Interviewer: The starting design is a nanobody, and its target is a JAB domain-containing protein from Candidatus Woesearchaeota.

Target sequence: MLKPFSKVVLSSETAEDIAVLAAEAAPREFFSFVGGKVRDGVLRLDGLYYQQYYASEQFATVFHNLPMLNDCQATVHSHPGIARPSAADLHTFGKHGLVHFIIAKPYRIVDLRCFDKQGVPLAFSIERPLRKAY

Starting nanobody: EVQLVESGGGTVQPGGSLRLSCEVSGTTVSNAQPGWDRQAPGKQRELVATITSDGDTNYADSVKGRFAISRDKDKNTVYLEMNNLKPEDTAVYYCDVWTLDEDTYEASPSWGQGTQVTVSS

Predicted complex (target, then binder):
């Protein structure tokens, strides 16, 4: 099936936020939706929405009640161990989102991994936000 | 350019042992989270073992207690020691790394061509 994008770009602020939140939640798993959409073949991701502490059942309930779900085309969650999707993760990945991030201990930005709905590893770029002088 | 070269595969009898090596170039294993995957004919690629930047190891349940992943930062090499091999371990074994390029800020997986392991009587 043809993917709607050829490139995944994650903002540096979002990557830093993921690392902090995952480390603070440990040893519990952290979950969040990640904001973004595809434009001109690039999936640009910025912002964490609807941070959850109950990944599977709350995820289904949250889908029904989220007004901006189409603007959240990715997910992220943390693992205390391996940065690869489990069978349960793959089941969840198929329900919503174009790409899915996993971050594992020690929860640094370099520990982020990106996967498609089938759990195939994907490259992604981390883009610094351009901040103008104050 | 990241390059990975796997070696050490071969044919062994059930109960045998092999040691796989993966030489990494174009990046350092200290900036990567190396791992080993395997793929048998007609099956999906599956995780075998990983080692985190802190040195913590993780294994698939099917190999736990029989396989050991390690790395040598000075040689930029990742190892997989495989003991008590079984016919179901027959597969092509791939070393992989995930790296963040400090110039482009691209995080990407890389893997080599693989090395064949065959366990047969």
């Amino acid at each position: 099936m043809l993917k709607p994008f050829s490139k995944v770009v994650l903002s540096s602020e979002t990557a830093e936020d993921i690392a902090v939140l995952a480390a603070e939640a440990a040893p519990r798993e952290f979950f969040s939706f990640v904001g973004g959409k595809v434009r001109d073949g690039v999936l640009r991701l910025d912002g964490l929405y609807y941070q959850q502490y109950y990944a599977s059942e709350q995820f289904a309930t949250v889908f029904h009640n989220l007004p901006m779900l189409n603007d959240c085309q990715a997910t992220v969650h943390s693992h205390p161990g391996i940065a690869r999707p489990s069978a349960a993760d793959l089941h969840t990945f198929g329900k919503h989102g174009l790409v899915h991030f996993i971050i594992a201990k020690p929860y640094r930005i370099v520990d982020l991994r990106c996967f498609d709905k089938q759990g195939v590893p994907l490259a992604f770029s981390i883009e610094r936000p351009l901040r103008k002088a104050y | 350019e990241v390059q990975l070269v796997e070696s050490g595969g071969g044919t062994v009898q059930p109960g045998g042992s092999l040691r796989l090596s993966c030489e990494v170039s174009g990046t350092t294993v200290s900036n990567a989270q190396p791992g080993w995957d395997r793929q048998a004919p007609g099956k999906q690629r599956e995780l075998v073992a990983t080692i985190t930047s802190d040195g913590d190891t993780n294994y698939a349940d099917s190999v736990k207690g029989r396989f050991a992943i390690s790395r040598d930062k000075d040689k930029n090499t990742v190892y997989l020691e495989m003991n008590n091999l079984k016919p179901e371990d027959t597969a092509v074994y791939y070393c992989d790394v995930w790296t963040l390029d400090e110039d482009t800020y691209e995080a990407s997986p890389s893997w080599g061509q693989g090395t064949q392991v065959t366990v047969s009587s």

How does it sit on the target?

Designer: The prediction finds no reliable placement for it. All structures and binding changes here come from a computer model assessing predicted interfaces, and none is measured. Residues are numbered sequentially along each chain, without an antibody numbering scheme.

Interviewer: What does W98->F do in the binder's CDR3 loop?

Designer: Predicted binding is weaker. Phenylalanine is a smaller aromatic than tryptophan, but neither version settles into a dependable pose, so contacts cannot explain the difference. The start remains the working design.

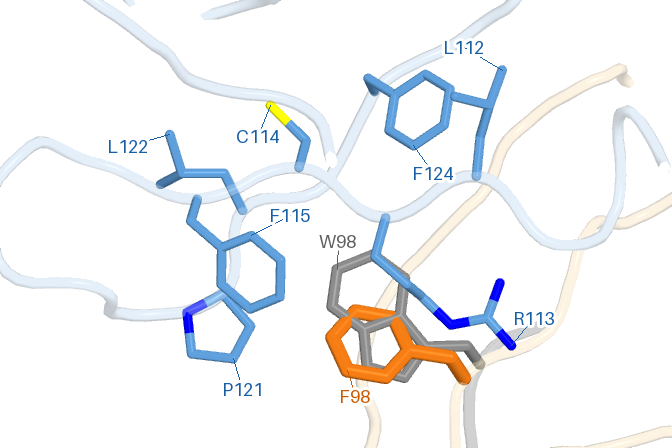
W98->F near target L112, R113 and F124, with the old side chain gray, the new one orange and target residues blue. In every panel, a dashed line is a polar contact in that particular model; only those that persist from model to model count as bonds in the text.

Interviewer: And W98->F together with N58->H in CDR2 and L100->W in CDR3?

Designer: The predicted effect is positive, and this becomes the working design. A defined pose appears, with binder H58 against target G81 and I82, F98 against target R113 and F124, and W100 against target V110 and I126. A broad tryptophan ring suits those greasy side chains. Since W98->F was unhelpful alone, the gain probably depends on one or both of its companions.

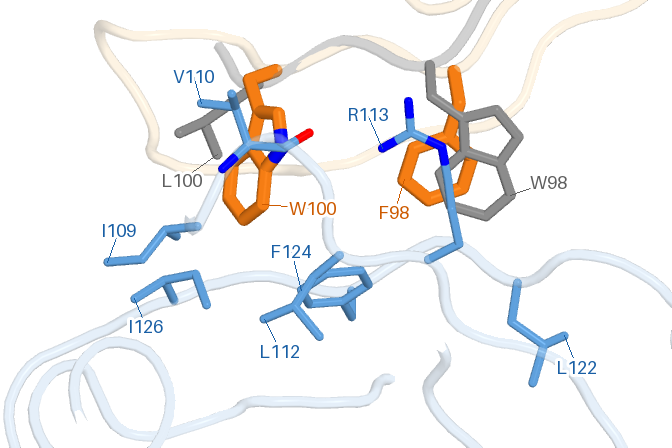
W98->F and L100->W with target V110, R113, F124 and I126.

Interviewer: What about P109->D, further along CDR3?

Designer: That weakens predicted binding. The binder's proline rests on target P121, L122 and A123, and with aspartate the pose becomes uncertain. A charged group is plausibly a poor match for that nonpolar stretch.

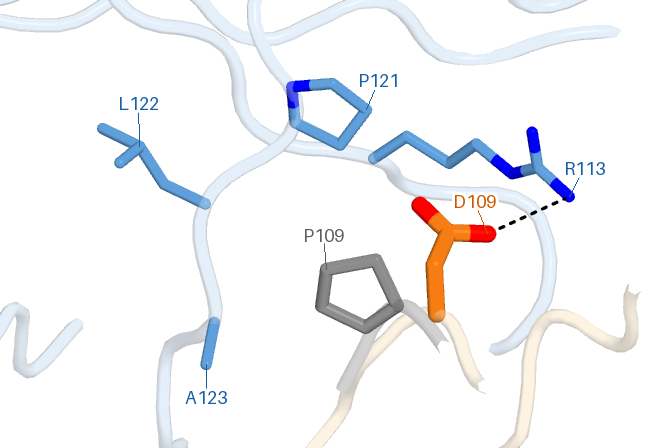
P109->D beside target P121, L122 and A123.

Interviewer: How does Y105->I, also in CDR3, compare with the working design?

Designer: Its predicted effect is negative. Binder Y105 lies against target I126, and their backbones share a hydrogen bond. Isoleucine could still make that bond, yet the design has no reliable placement, which suggests that the tyrosine side chain matters too.

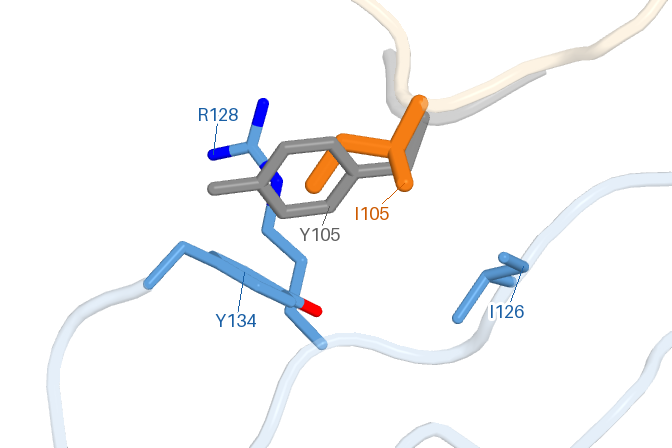
Y105->I with target I126 and R128.

Interviewer: Suppose S53->W in CDR2 comes with P109->T.

Designer: Predicted binding is much weaker, and the pose is no longer trustworthy. Binder S53 hydrogen-bonds to target D111, and tryptophan replaces its small hydroxyl with a bulky ring. Threonine meanwhile alters the contact with target P121 through A123. Either mutation could be responsible.

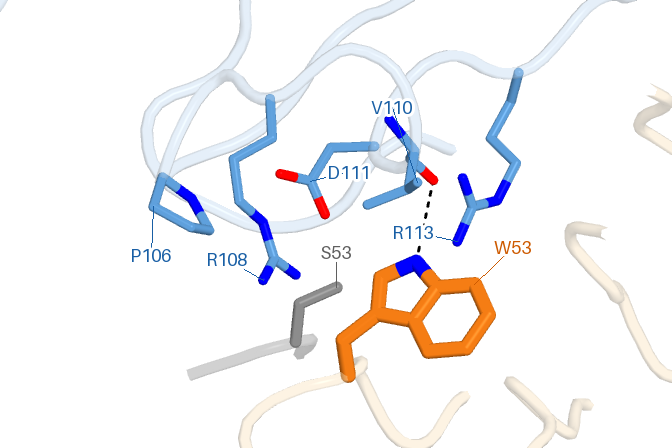
S53->W near target P106, V110 and D111.

Interviewer: What happens with D56->N in CDR2, plus F98->L and P109->Y?

Designer: The predicted effect is strongly negative. Binder D56 only grazes target K105, while F98 sits against target R113 and F124, and P109 against target P121 through A123. Changing two packing residues at once may explain why no clear pose survives, though the lost charge could contribute.

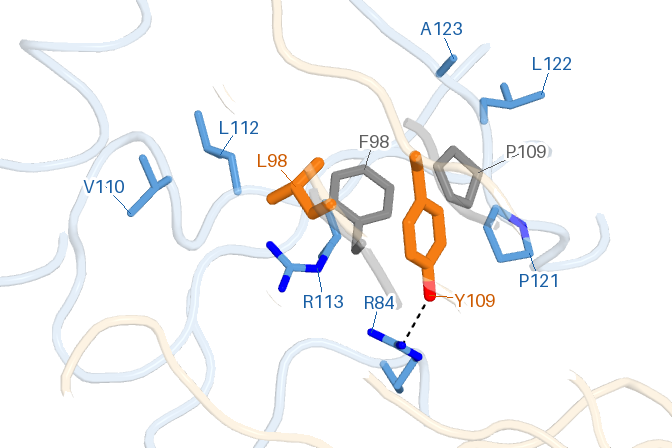
P109->Y and F98->L with target R113, P121, L122 and A123.

Interviewer: And Q33->M in CDR1 with F98->G?

Designer: This design is predicted to bind far more weakly, with no settled position. Binder Q33 just brushes target A83 and R113. Glycine removes the entire ring that meets target R113 and F124 and makes the backbone more flexible. It is the likelier culprit, but the pair doesn't isolate it.

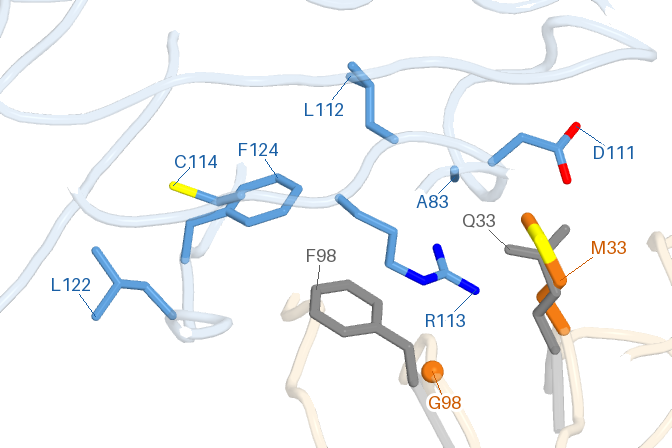
Q33->M and F98->G with target A83, R113 and F124.

Interviewer: Where do H58->D, Y105->T and P109->Y take the design?

Designer: To much weaker predicted binding. Three binder contacts change together: H58 with target G81 and I82, Y105 with target I126, and P109 with target P121 through A123. Aspartate and threonine offer less packing surface than the rings they replace, which may help explain why the placement becomes doubtful.

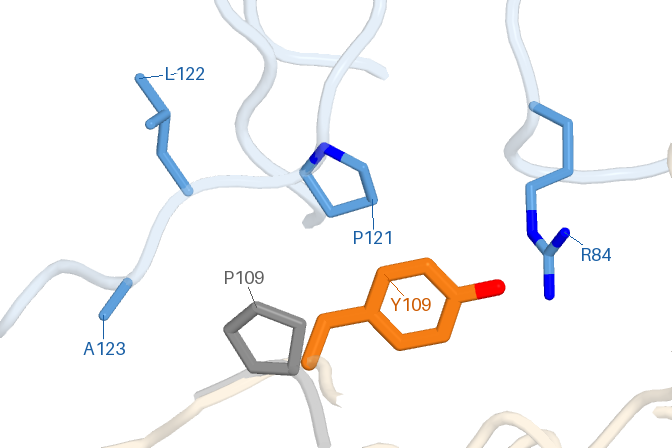
P109->Y, laid onto the earlier design's pose, with target R84, P121, L122 and A123.

Interviewer: What about Q33->W and F98->L, with D54->E in CDR2?

Designer: The effect on predicted binding is negative, and no dependable pose emerges. Binder Q33 has only a glancing contact with target A83 and R113, as does D54 with target K105 and P106. Enlarging both evidently doesn't rescue a design in which leucine replaces the flat ring against target R113 and F124, and they may do harm themselves.

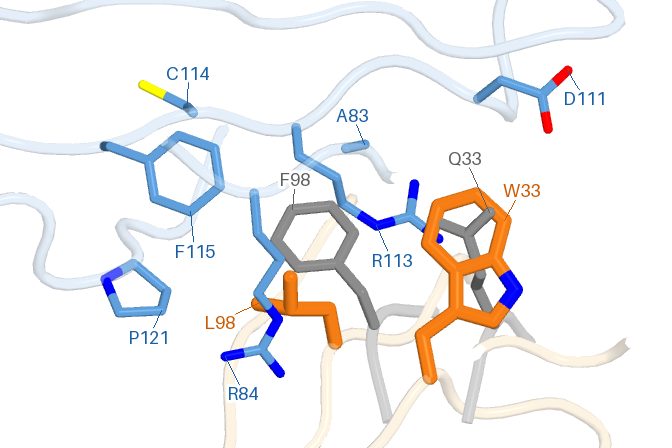
F98->L and Q33->W near target A83, R84 and R113.

Interviewer: How does P109->L fare alone?

Designer: Predicted binding becomes much weaker. Leucine is nonpolar, like target P121, L122 and A123, yet it gives no convincing pose. Greasiness alone seems insufficient, and in this working design proline's compact shape or backbone restraint may matter.

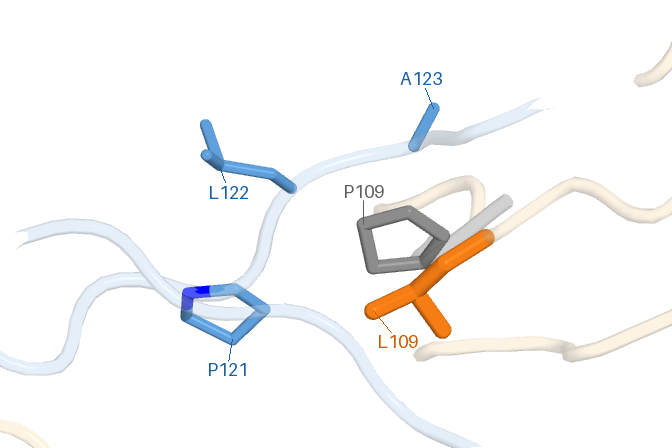
P109->L beside target P121, L122 and A123.

Interviewer: And D54->Y by itself?

Designer: Predicted binding is stronger, so Y54 joins the working design. The binder's aspartate hardly reaches target K105 and P106, whereas tyrosine packs against P106. Aromatic faces pair well with proline rings, a plausible source of the gain.

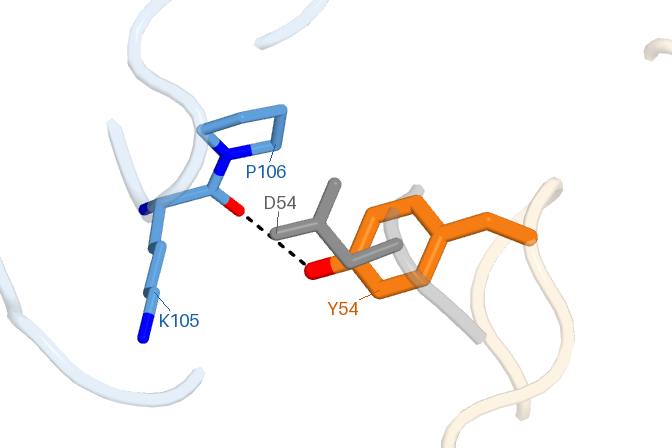
D54->Y with target K105 and P106.

Interviewer: What comes of Y54->E with Y105->I and E106->L, the latter two in CDR3?

Designer: A large negative effect is predicted, and the pose becomes unreliable. The binder gives up the tyrosine rings against target P106 and I126, while its E106 had only skimmed target F124 and S125. Earlier single mutations favored tyrosine at both 54 and 105, so losing them could account for the result without implicating L106.

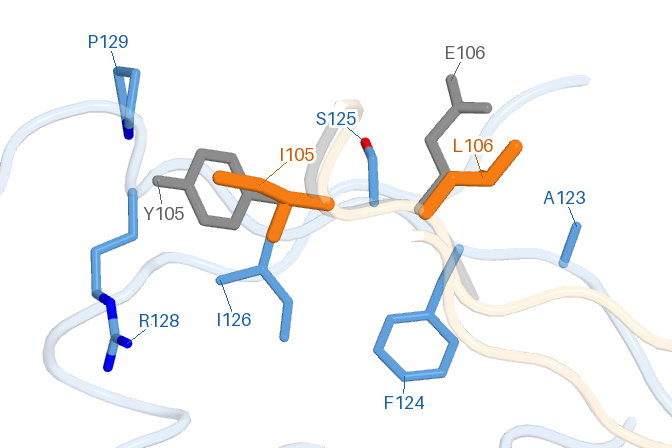
Y105->I and E106->L along target F124, S125, I126 and R128.

Interviewer: What does P109->Y do as the only mutation?

Designer: It makes predicted binding much weaker. The proline's fit against target P121 through A123 gives way to an uncertain placement. With the rest of this design unchanged, the larger ring apparently can't take over proline's role.

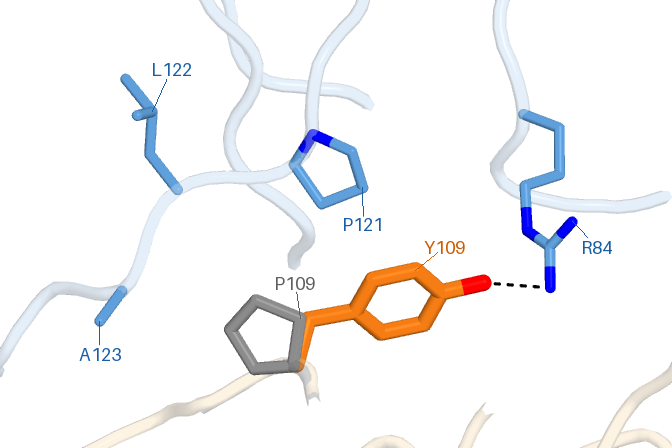
P109->Y with target R84, P121, L122 and A123.

Interviewer: And P109->W?

Designer: Here too the predicted effect is strongly negative. Tryptophan offers more surface than proline for target P121 through A123, but the model can't place this design with confidence. Extra surface seems of little use in this setting, and Y54 with P109 stays in the working design.

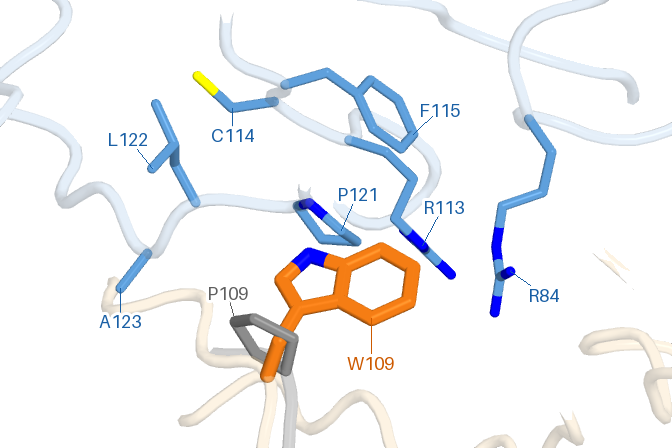
P109->W with target R84, R113, P121 and A123.

Interviewer: What about combining Q33->E, F98->W and P109->Y?

Designer: Together they give stronger predicted binding, and all three enter the working design. Binder Q33, which by now hydrogen-bonds to target R113, becomes a glutamate that forms a salt bridge with it. F98 was packing against R113 alone, and W98 also reaches target F115 and P121. Y109 keeps only P121 of the proline's partners, and binder W111 loses its contact with that residue.

P109->Y was harmful alone, so its effect appears to depend on its companions. Charge pairing and the broader ring may offset its cost or help the loop accommodate it, but their shares can't be separated.

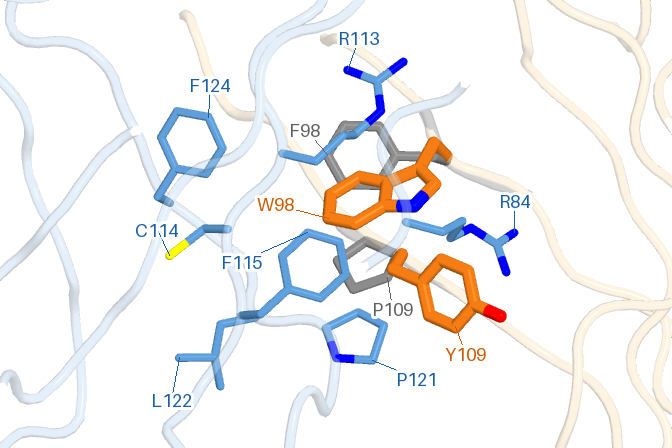
F98->W and P109->Y with target R113, F115 and P121.

Interviewer: What happens with D96->Y, at the base of CDR3, and Y109->W?

Designer: The predicted effect is positive, and both are carried into the working design. Binder D96 has a salt bridge with target R84, which Y96 replaces with a hydrogen bond. W109 extends from target P121 to R84 and R113, while binder W98 lets go of target F115 and P121. Arginine's flat tip and long stem suit an aromatic neighbor, so the added packing may outweigh those losses, though neither mutation is isolated.

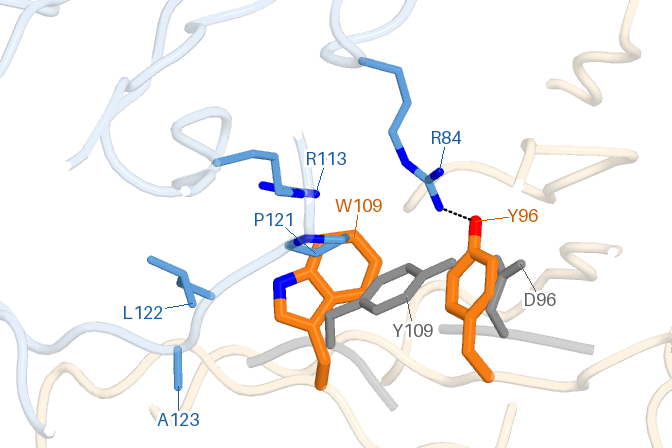
Y109->W and D96->Y with target R84, R113 and P121.

Interviewer: And E106->L with W109->D?

Designer: Predicted binding is far weaker, with no credible pose. Binder E106 was lying against target S125, and W109 against target R84, R113 and P121. Aspartate might be expected to attract those arginines, but it cannot replace the ring's broad surface. That is a plausible cause, although L106 may share in it.

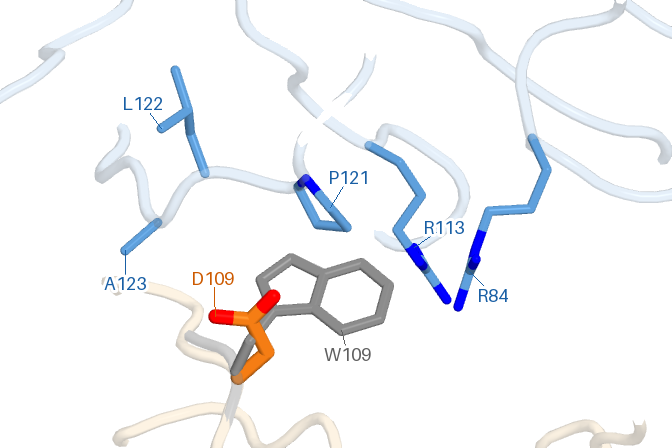
W109->D, laid onto the earlier design's pose, with target R84, R113 and P121.

Interviewer: Which design is best overall?

Designer: The one carrying Q33->E, D54->Y, N58->H, D96->Y, L100->W and P109->W, with the original tryptophan back at 98. Its predicted binding is far stronger than the start's, and its interface is modelled with confidence.

Final nanobody: EVQLVESGGGTVQPGGSLRLSCEVSGTTVSNAEPGWDRQAPGKQRELVATITSYGDTHYADSVKGRFAISRDKDKNTVYLEMNNLKPEDTAVYYCYVWTWDEDTYEASWSWGQGTQVTVSS

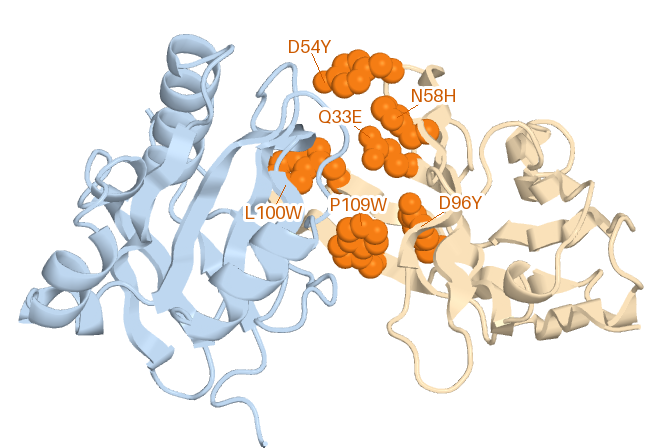
The final complex, with the target pale blue, the binder pale orange and side chains that differ from the start as orange spheres.

Interviewer: So what does this target want from a binder?

Designer: The predictions favor surrounding its two arginines, R84 and R113, with both acids and aromatics. Target R113 takes a salt bridge from binder E33 and packing from W98 and W109. Target R84 takes a salt bridge from framework D37, a hydrogen bond from Y96, and packing from framework L47 and W109.

They also favor CDR3 running along the target's strand, with backbone hydrogen bonds from binder A107 to target F124, Y105 to target I126, and D103 to target R128 just beyond it. Rings cover the nearby nonpolar surface: binder W100 on target V110 and I126, Y105 on target I126 and P129, H58 on target I82, and Y54 on target P106, with a hydrogen bond to target D111.

On the binder, they disfavor isoleucine at 105 and aspartate or leucine at 109. Designs with a nonaromatic residue at 98 or tryptophan at 53 also fare poorly, though always with other mutations present. Position 109 depends on context: proline is preferred over every lone replacement tried, and a large aromatic is favored only in designs that also carry E33 and W98.